# Mutations in a nanobody designed against an iron-sulfur cluster assembly protein

The target was an iron-sulfur cluster assembly protein from a Candidatus Bathyarchaeota archaeon.

Target sequence: MPVDESKLSEEERIVYNALKDIRDPELGFSIVEAGFIDEVKVEDGRARIIYHLSAPFCPPIFALQIGLDIKHKLHSLPFIRESEVILVDHWQSEEINKAIRDYKP

Starting nanobody (the binder), numbered sequentially: DVQLVESGGGLVQPGGSLRLSCAASESIAGLGVMAWYRQGPGEQRELVAVILSGGTTVYADSVKGRFTISRDNAKNMVYLLMSNLRPEDTAVYYCNRYHGEPWGQGTQVTVSS

A model of the two together, with the target as the first chain:
Amino acid sequence: MPVDESKLSEEERIVYNALKDIRDPELGFSIVEAGFIDEVKVEDGRARIIYHLSAPFCPPIFALQIGLDIKHKLHSLPFIRESEVILVDHWQSEEINKAIRDYKP
Amino acid sequence: DVQLVESGGGLVQPGGSLRLSCAASESIAGLGVMAWYRQGPGEQRELVAVILSGGTTVYADSVKGRFTISRDNAKNMVYLLMSNLRPEDTAVYYCNRYHGEPWGQGTQVTVSS
């Protein structure tokens, strides 16, 4: 289900809008406008983003780039101290999520 | 700013091998994600391989199984071992941290018979 913008808090809306600038590295569309974001939660400076891609077999390097770009964008926001960015529904999600967790923006 | 100097490129025949090196002006142990990119003639720079501080690696499909990224934190070096090279691998190769600036001059790899 796409994120329901009417239910986002003020900080969650700021995060969601910031993610709109992130482009799919293969096809160039906004990942938000394409519906790839499944969850945006922000509490006490901690952000949680869940995302997916158009297919479970999308090239892993592109799936990783999107996750790293999300994490980088989150930490550009002054009210974010910690983040959790989770890829779902990808055949290499375990390895990609390990890499995202290791990334220190 | 972190300064990066790429080296090890050259002219090689299809099926050949090269090892690229990247020397960083600062300790790479603290830089996190390091990457190799390449830019072919008239093309945009593209991500080729990624290595995290913990050693996890991810590759573009076009090079997986042929290229190996590695890092030596003690020597402050990142490497790209390229094998079974193809003409489409012809490009200027750059290393950087993910979302890093500035870029080095790169090192040219030309695969031609």

All structures and binding effects described here were predicted by computation, and none was measured experimentally.

## p.Tyr59Leu

Once p.Tyr59Leu was introduced, predicted binding was neither tighter nor weaker, and the starting design remained the incumbent, the best design so far. Both side chains at this CDR2 position only grazed the target's Ile61, which suggested that the ring contributed little. The binder's neighboring Ala60 gained a contact with Ile61, without evident benefit.

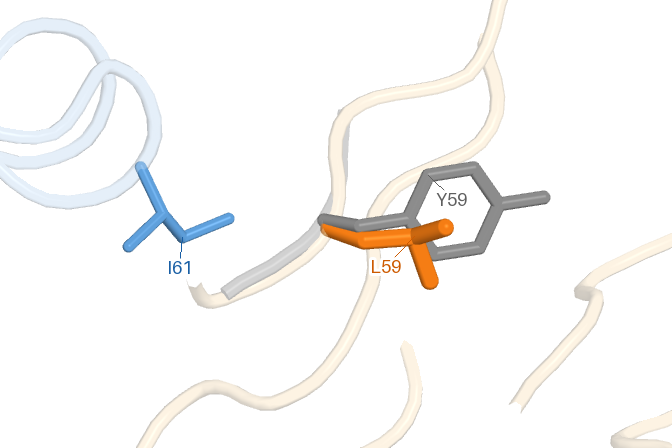
The p.Tyr59Leu mutation beside target Ile61, with the old side chain in gray, the new one in orange and target residues in blue. Throughout, dashed lines are the polar contacts of just the one model drawn; a bond that most other predictions lack is treated as absent in the text.

## p.Val33Thr

Benchmarked against the incumbent, the p.Val33Thr mutant ranked about equally for predicted binding and was not retained. Val33 in CDR1 had rested against the target's Tyr103, whereas the similarly sized but more polar threonine hardly reached it. The valine contact therefore appeared to be worth little.

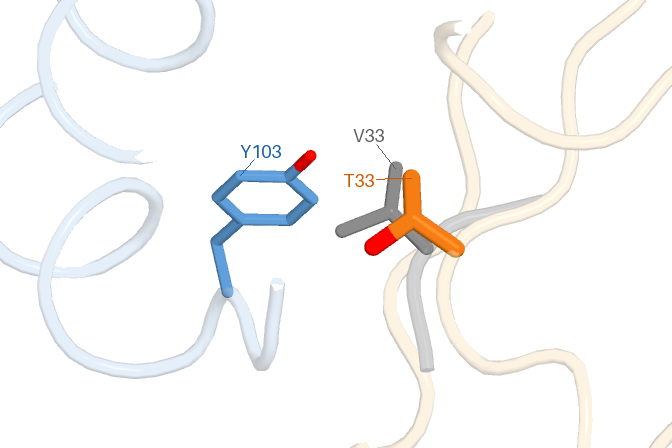
The p.Val33Thr mutation with target Tyr103.

## p.Leu52Phe + p.Val58Ile

In the models, p.Leu52Phe + p.Val58Ile seemed to bind less strongly than the incumbent. In CDR2, Leu52 had lain against the target's Ala99 and Asp102; phenylalanine kept Ala99 but exchanged Asp102 for Leu64. Ile58 preserved the valine's contacts with target Pro60, Ile61 and Leu64. The displaced contact pointed to position 52, although this mutant alone could not separate the two mutations.

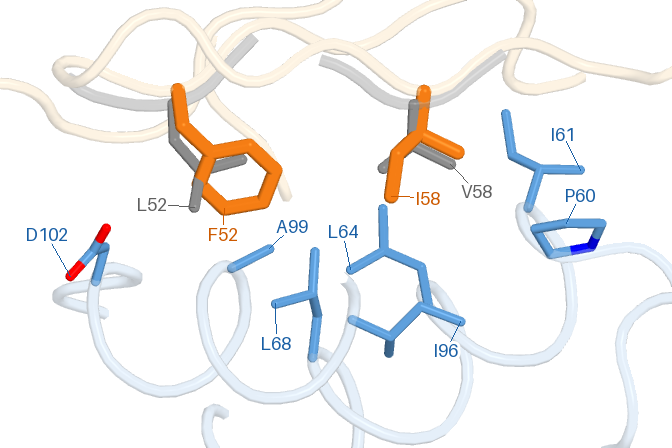
The p.Leu52Phe + p.Val58Ile mutations among target Pro60, Ile61, Leu64, Leu68, Ile96, Ala99 and Asp102.

## p.His99Asn

With p.His99Asn in place, the nanobody became a weaker predicted binder. His99 in CDR3 had hydrogen-bonded to the target's Asp69 and stood against its His72. Asparagine kept the bond but lost His72, and the binder's Leu52 also lost contact with target Asp102. The imidazole ring probably supplied useful surface that the smaller amide lacked.

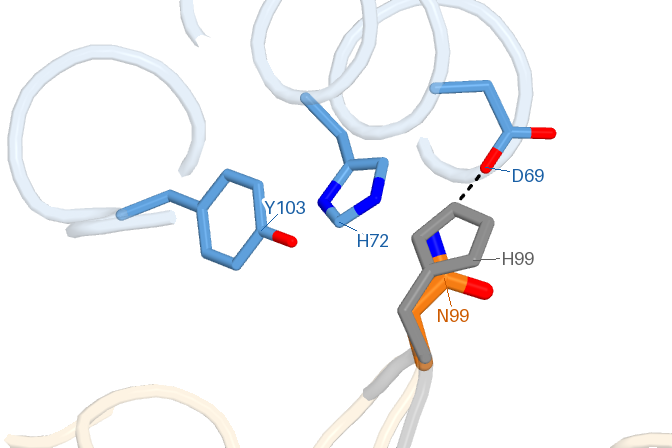
The p.His99Asn mutation with target Asp69, His72 and Tyr103.

## p.Val50Ile + p.Ser53Phe

The p.Val50Ile + p.Ser53Phe mutant ranked below the incumbent for predicted binding. Both sites lay in CDR2, and isoleucine met the target's Leu64 as valine had. Ser53 had made two hydrogen bonds to target Asp102, one involving backbone, but phenylalanine formed no stable contact, and the binder's Leu52 lost Asp102 too. These losses offered the likelier explanation, though neither mutation was isolated.

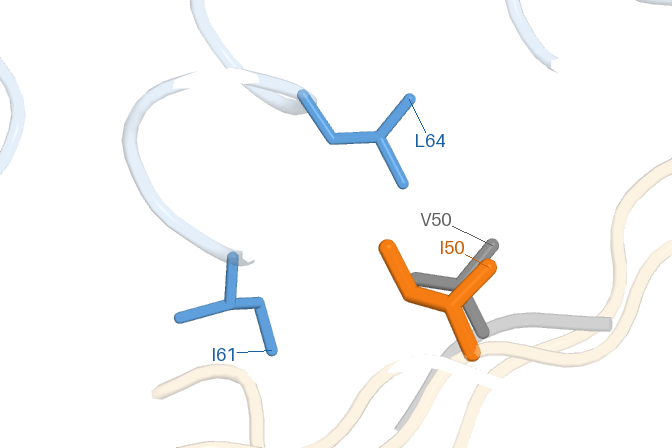
The p.Val50Ile mutation with target Ile61 and Leu64.

## p.Leu52Tyr

The p.Leu52Tyr mutant appeared, by prediction, to bind less strongly than the incumbent. Leucine had fitted against the target's Ala99 and Asp102, but the tyrosine mutant could not be placed reliably, so its contacts were unknown. Together with the phenylalanine result, this suggested that the site suited an aromatic ring poorly.

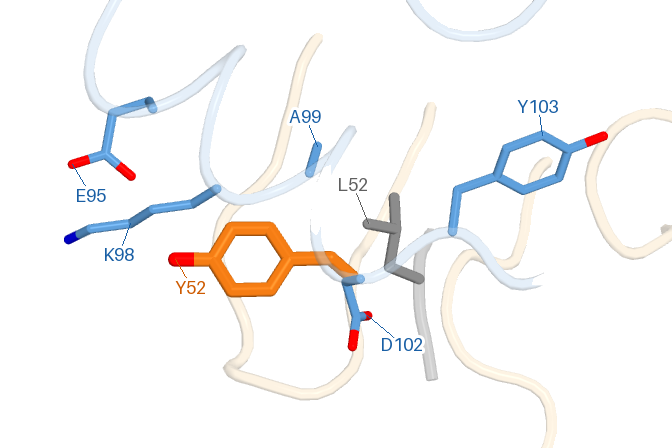
The p.Leu52Tyr mutation with target Glu95, Lys98, Ala99, Asp102 and Tyr103.

## p.Ser53Tyr

Introducing p.Ser53Tyr weakened predicted binding. Both hydrogen bonds to the target's Asp102 disappeared, and no lasting contact replaced them. Tyrosine also carries a hydroxyl, but holds it much farther from the backbone, so the short reach of serine was probably what suited this carboxylate.

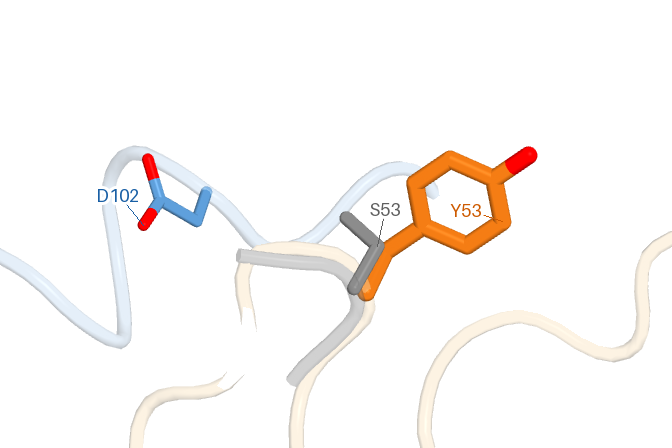
The p.Ser53Tyr mutation with target Asp102.

## p.Gly54His + p.Tyr98Gly

Against the incumbent, p.Gly54His + p.Tyr98Gly ranked far lower for predicted binding. Gly54 in CDR2 had made no stable contact. Tyr98 in CDR3, by contrast, had nestled against the target's Gln65, Leu68 and Tyr103 while hydrogen-bonding to Asp69 and the Gln65 backbone. No dependable pose emerged for the mutant. Removal of so well-connected a side chain was the plausible cause, but a cost from His54 could not be excluded.

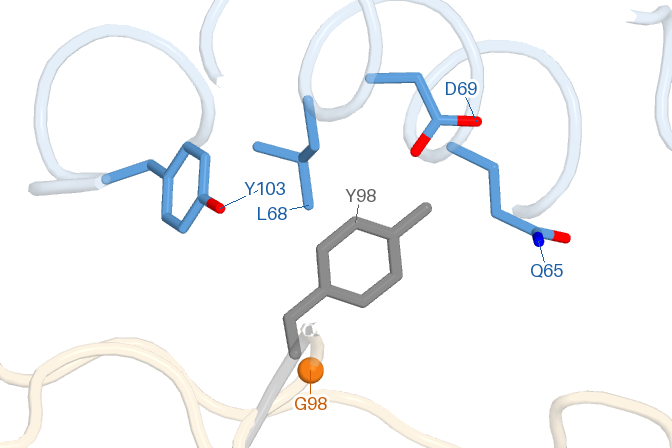
The p.Tyr98Gly mutation, overlaid on the earlier design's pose, with target Gln65, Leu68, Asp69 and Tyr103.

## p.Tyr98Trp

The models indicated that the p.Tyr98Trp mutant bound less strongly than the incumbent. Tryptophan retained the contacts with target Gln65, Leu68 and Tyr103 and the hydrogen bond to Asp69, but lost the bond to the Gln65 backbone. A hydroxyl can both donate and accept hydrogen bonds, whereas the indole NH only donates, which may have made tyrosine the better match.

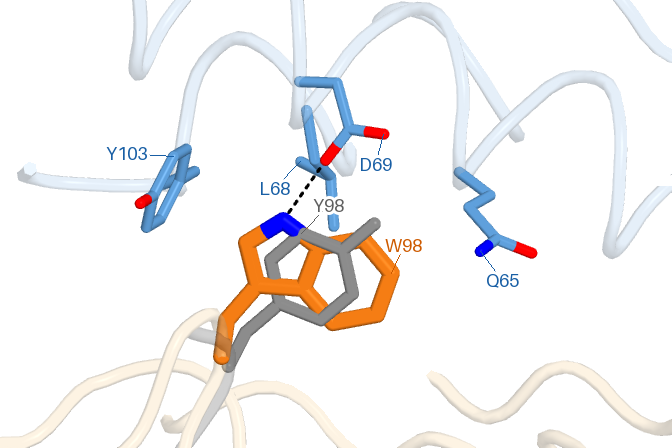
The p.Tyr98Trp mutation with target Gln65, Leu68, Asp69 and Tyr103.

## p.Val58Asp

Once p.Val58Asp was introduced, the nanobody became a far weaker predicted binder. Valine had occupied a hydrophobic patch formed by the target's Pro60, Ile61 and Leu64, and the mutant had no reliable placement. Burying a carboxylate there would presumably have stripped it of water without offering a polar partner.

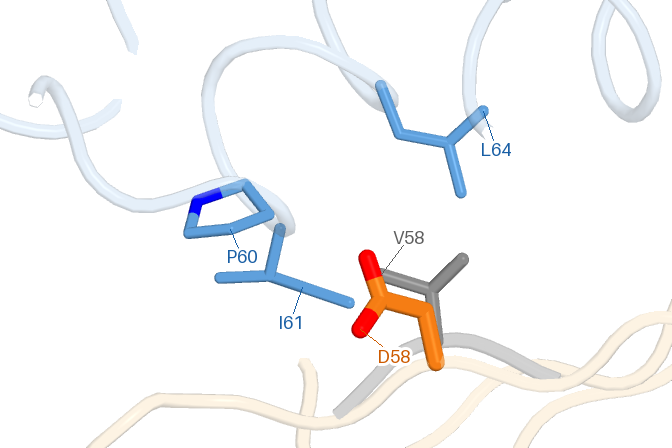
The p.Val58Asp mutation, overlaid on the earlier design's pose, with target Pro60, Ile61 and Leu64.

## p.Val50Thr + p.Tyr98Asp

Benchmarked against the incumbent, p.Val50Thr + p.Tyr98Asp fell far lower in predicted binding. Its pose was too uncertain to yield contacts. Threonine added polarity where valine had met the target's Leu64, while aspartate removed the tyrosine ring and could have brought like charge near target Asp69. Either might have contributed, although the second echoed the earlier loss of this ring.

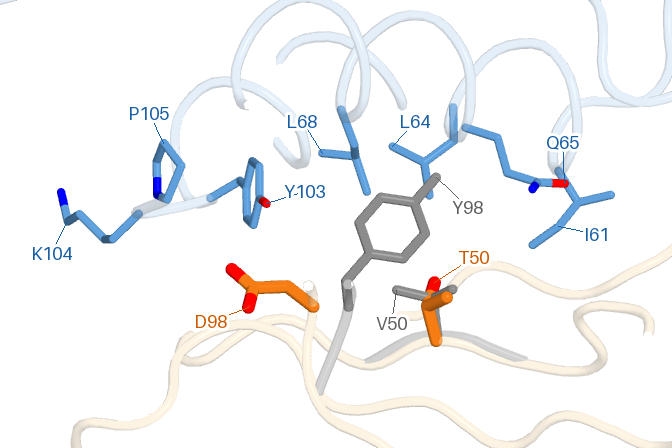
The p.Val50Thr + p.Tyr98Asp mutations, overlaid on the earlier design's pose, with target Ile61, Leu64, Gln65, Leu68, Tyr103, Lys104 and Pro105.

## p.Val58Ile

On its own, p.Val58Ile seemed to bind more strongly than the incumbent in the models, and it became the new incumbent. Isoleucine kept the target's Pro60, Ile61 and Leu64 and also reached Ile96. Hydrogen bonds involving backbone appeared between binder Gly30 and target Lys104, and between binder Tyr98 and target Tyr103. The extra carbon probably filled the hydrophobic patch more completely. This result also implicated Phe52 in the earlier double mutant's decline.

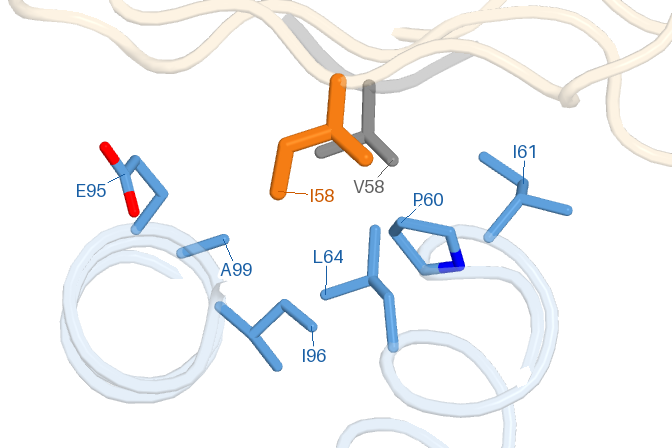
The p.Val58Ile mutation with target Pro60, Ile61, Leu64, Glu95, Ile96 and Ala99.

## p.Gly54Asp

Adding p.Gly54Asp produced a tighter predicted binder, which was carried forward as the incumbent. Where glycine had made no stable contact, aspartate formed a salt bridge with the target's Lys98, and the binder's Ile58 gained contact with target Glu95. The side chain that had been so unfavorable at position 58 here met a complementary charge, which likely explained the gain.

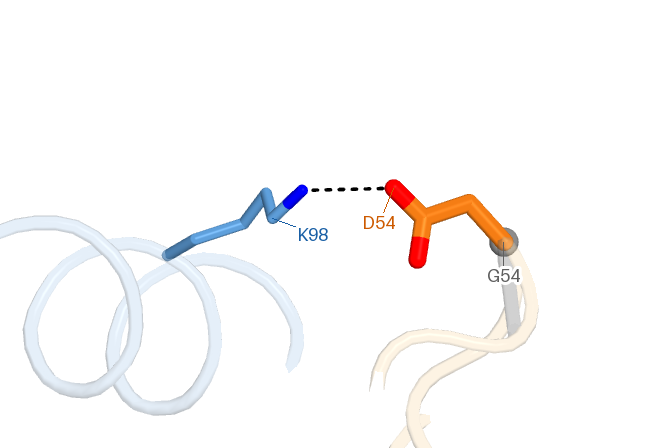
The p.Gly54Asp mutation with target Lys98.

## p.Tyr59Leu + p.His99Thr

The p.Tyr59Leu + p.His99Thr mutant ranked far below the incumbent for predicted binding. Leu59 again only brushed the target's Ile61, while Thr99 lost His72 and the hydrogen bond to Asp69, which it now scarcely reached. The recently gained bonds to target Tyr103 and Lys104 vanished, as did the contact of binder Ile58 with target Pro60. A new bond from binder Arg97 to the target's Lys104 backbone did not compensate. Because p.Tyr59Leu had been neutral in the starting design, the short threonine was the probable cause.

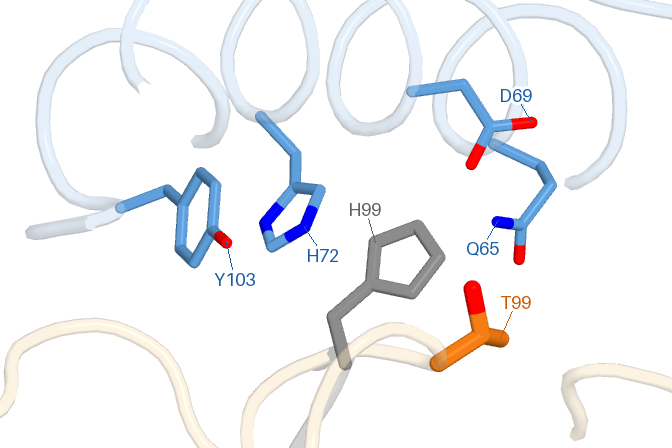
The p.His99Thr mutation with target Gln65, Asp69, His72 and Tyr103.

## p.Leu52Met

The p.Leu52Met mutant was predicted to bind less strongly than the incumbent. Leucine by then touched the target's Lys98, Ala99 and Asp102. Methionine kept only the first two, although binder Ile58 gained contact with target Ile61. As with the aromatic replacements, shape seemed to matter, and the flexible, unbranched chain may have fitted this helix less closely.

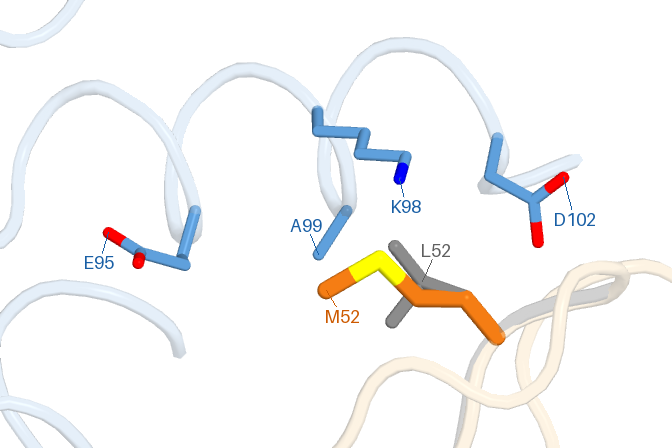
The p.Leu52Met mutation with target Glu95, Lys98, Ala99 and Asp102.

## p.Leu31Ala

Once p.Leu31Ala was introduced, predicted binding weakened. Both residues at this CDR1 position made only marginal contact with the target's Lys104, so the contacts did not explain the result. Leucine may instead have supported the shape of the loop.

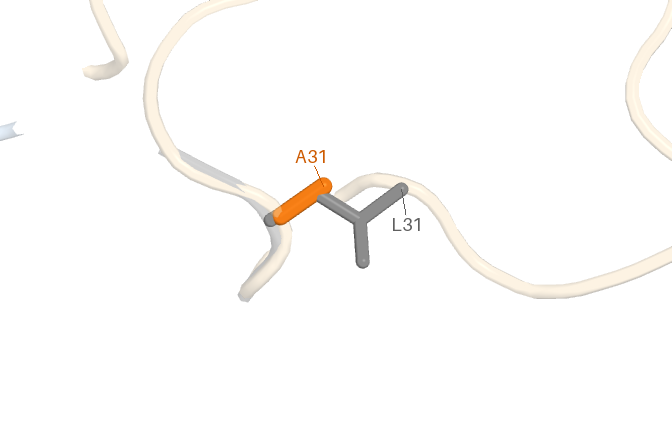
The p.Leu31Ala mutation, with no target residue near enough to be drawn.

## p.Val33Leu + p.Thr56Ser

Benchmarked against the incumbent, p.Val33Leu + p.Thr56Ser ranked higher for predicted binding and replaced it. Val33 had by then lain against the target's Asp102 and Tyr103. Leucine kept Tyr103 and a backbone hydrogen bond to Asp102, but traded packing against Asp102 for Leu68. In CDR2, Ser56 preserved threonine's hydrogen bond to target Lys98, while both it and binder Ile58 lost contact with target Glu95. Leucine's longer reach toward a hydrophobic partner was a plausible benefit, but neither mutation was tested alone.

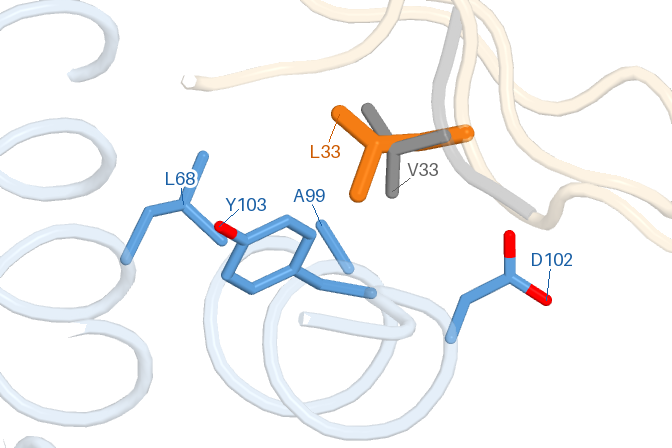
The p.Val33Leu mutation with target Leu68, Ala99, Asp102 and Tyr103.

## The resulting design

The best design overall carried p.Val33Leu + p.Gly54Asp + p.Thr56Ser + p.Val58Ile. Its predicted binding was far better than that of the starting nanobody, and its interface was modelled with confidence.

Final sequence: DVQLVESGGGLVQPGGSLRLSCAASESIAGLGLMAWYRQGPGEQRELVAVILSDGSTIYADSVKGRFTISRDNAKNMVYLLMSNLRPEDTAVYYCNRYHGEPWGQGTQVTVSS

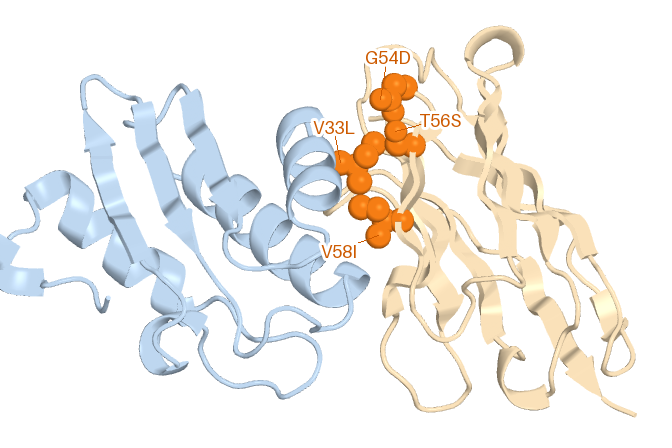
The whole final complex, with the target in pale blue, the binder in pale orange and the side chains that differ from the start as orange spheres.

The predictions favored aliphatic side chains over the target's helical hydrophobic surface. Binder Ile58 covered Leu64 and Ile96, supported by Val50 against Leu64, framework Leu47 and Ala60 against Ile61, and Leu33 against Leu68 and Tyr103. In CDR3, they favored rings able to both pack and hydrogen-bond: Tyr98 among target Gln65, Leu68, Asp69 and Tyr103, and His99 against Asp69 and His72. Along the target's Lys98 to Asp102 stretch, they favored leucine at binder position 52, serine at 53 for Asp102, and aspartate at 54 for Lys98, with a hydroxyl at 56 also bonding to that lysine.

The predictions disfavored a negative charge at binder position 58, aromatic residues at 52 or 53, methionine at 52, every tested replacement of Tyr98 or His99, and shortening Leu31 to alanine despite its slight contact with the target.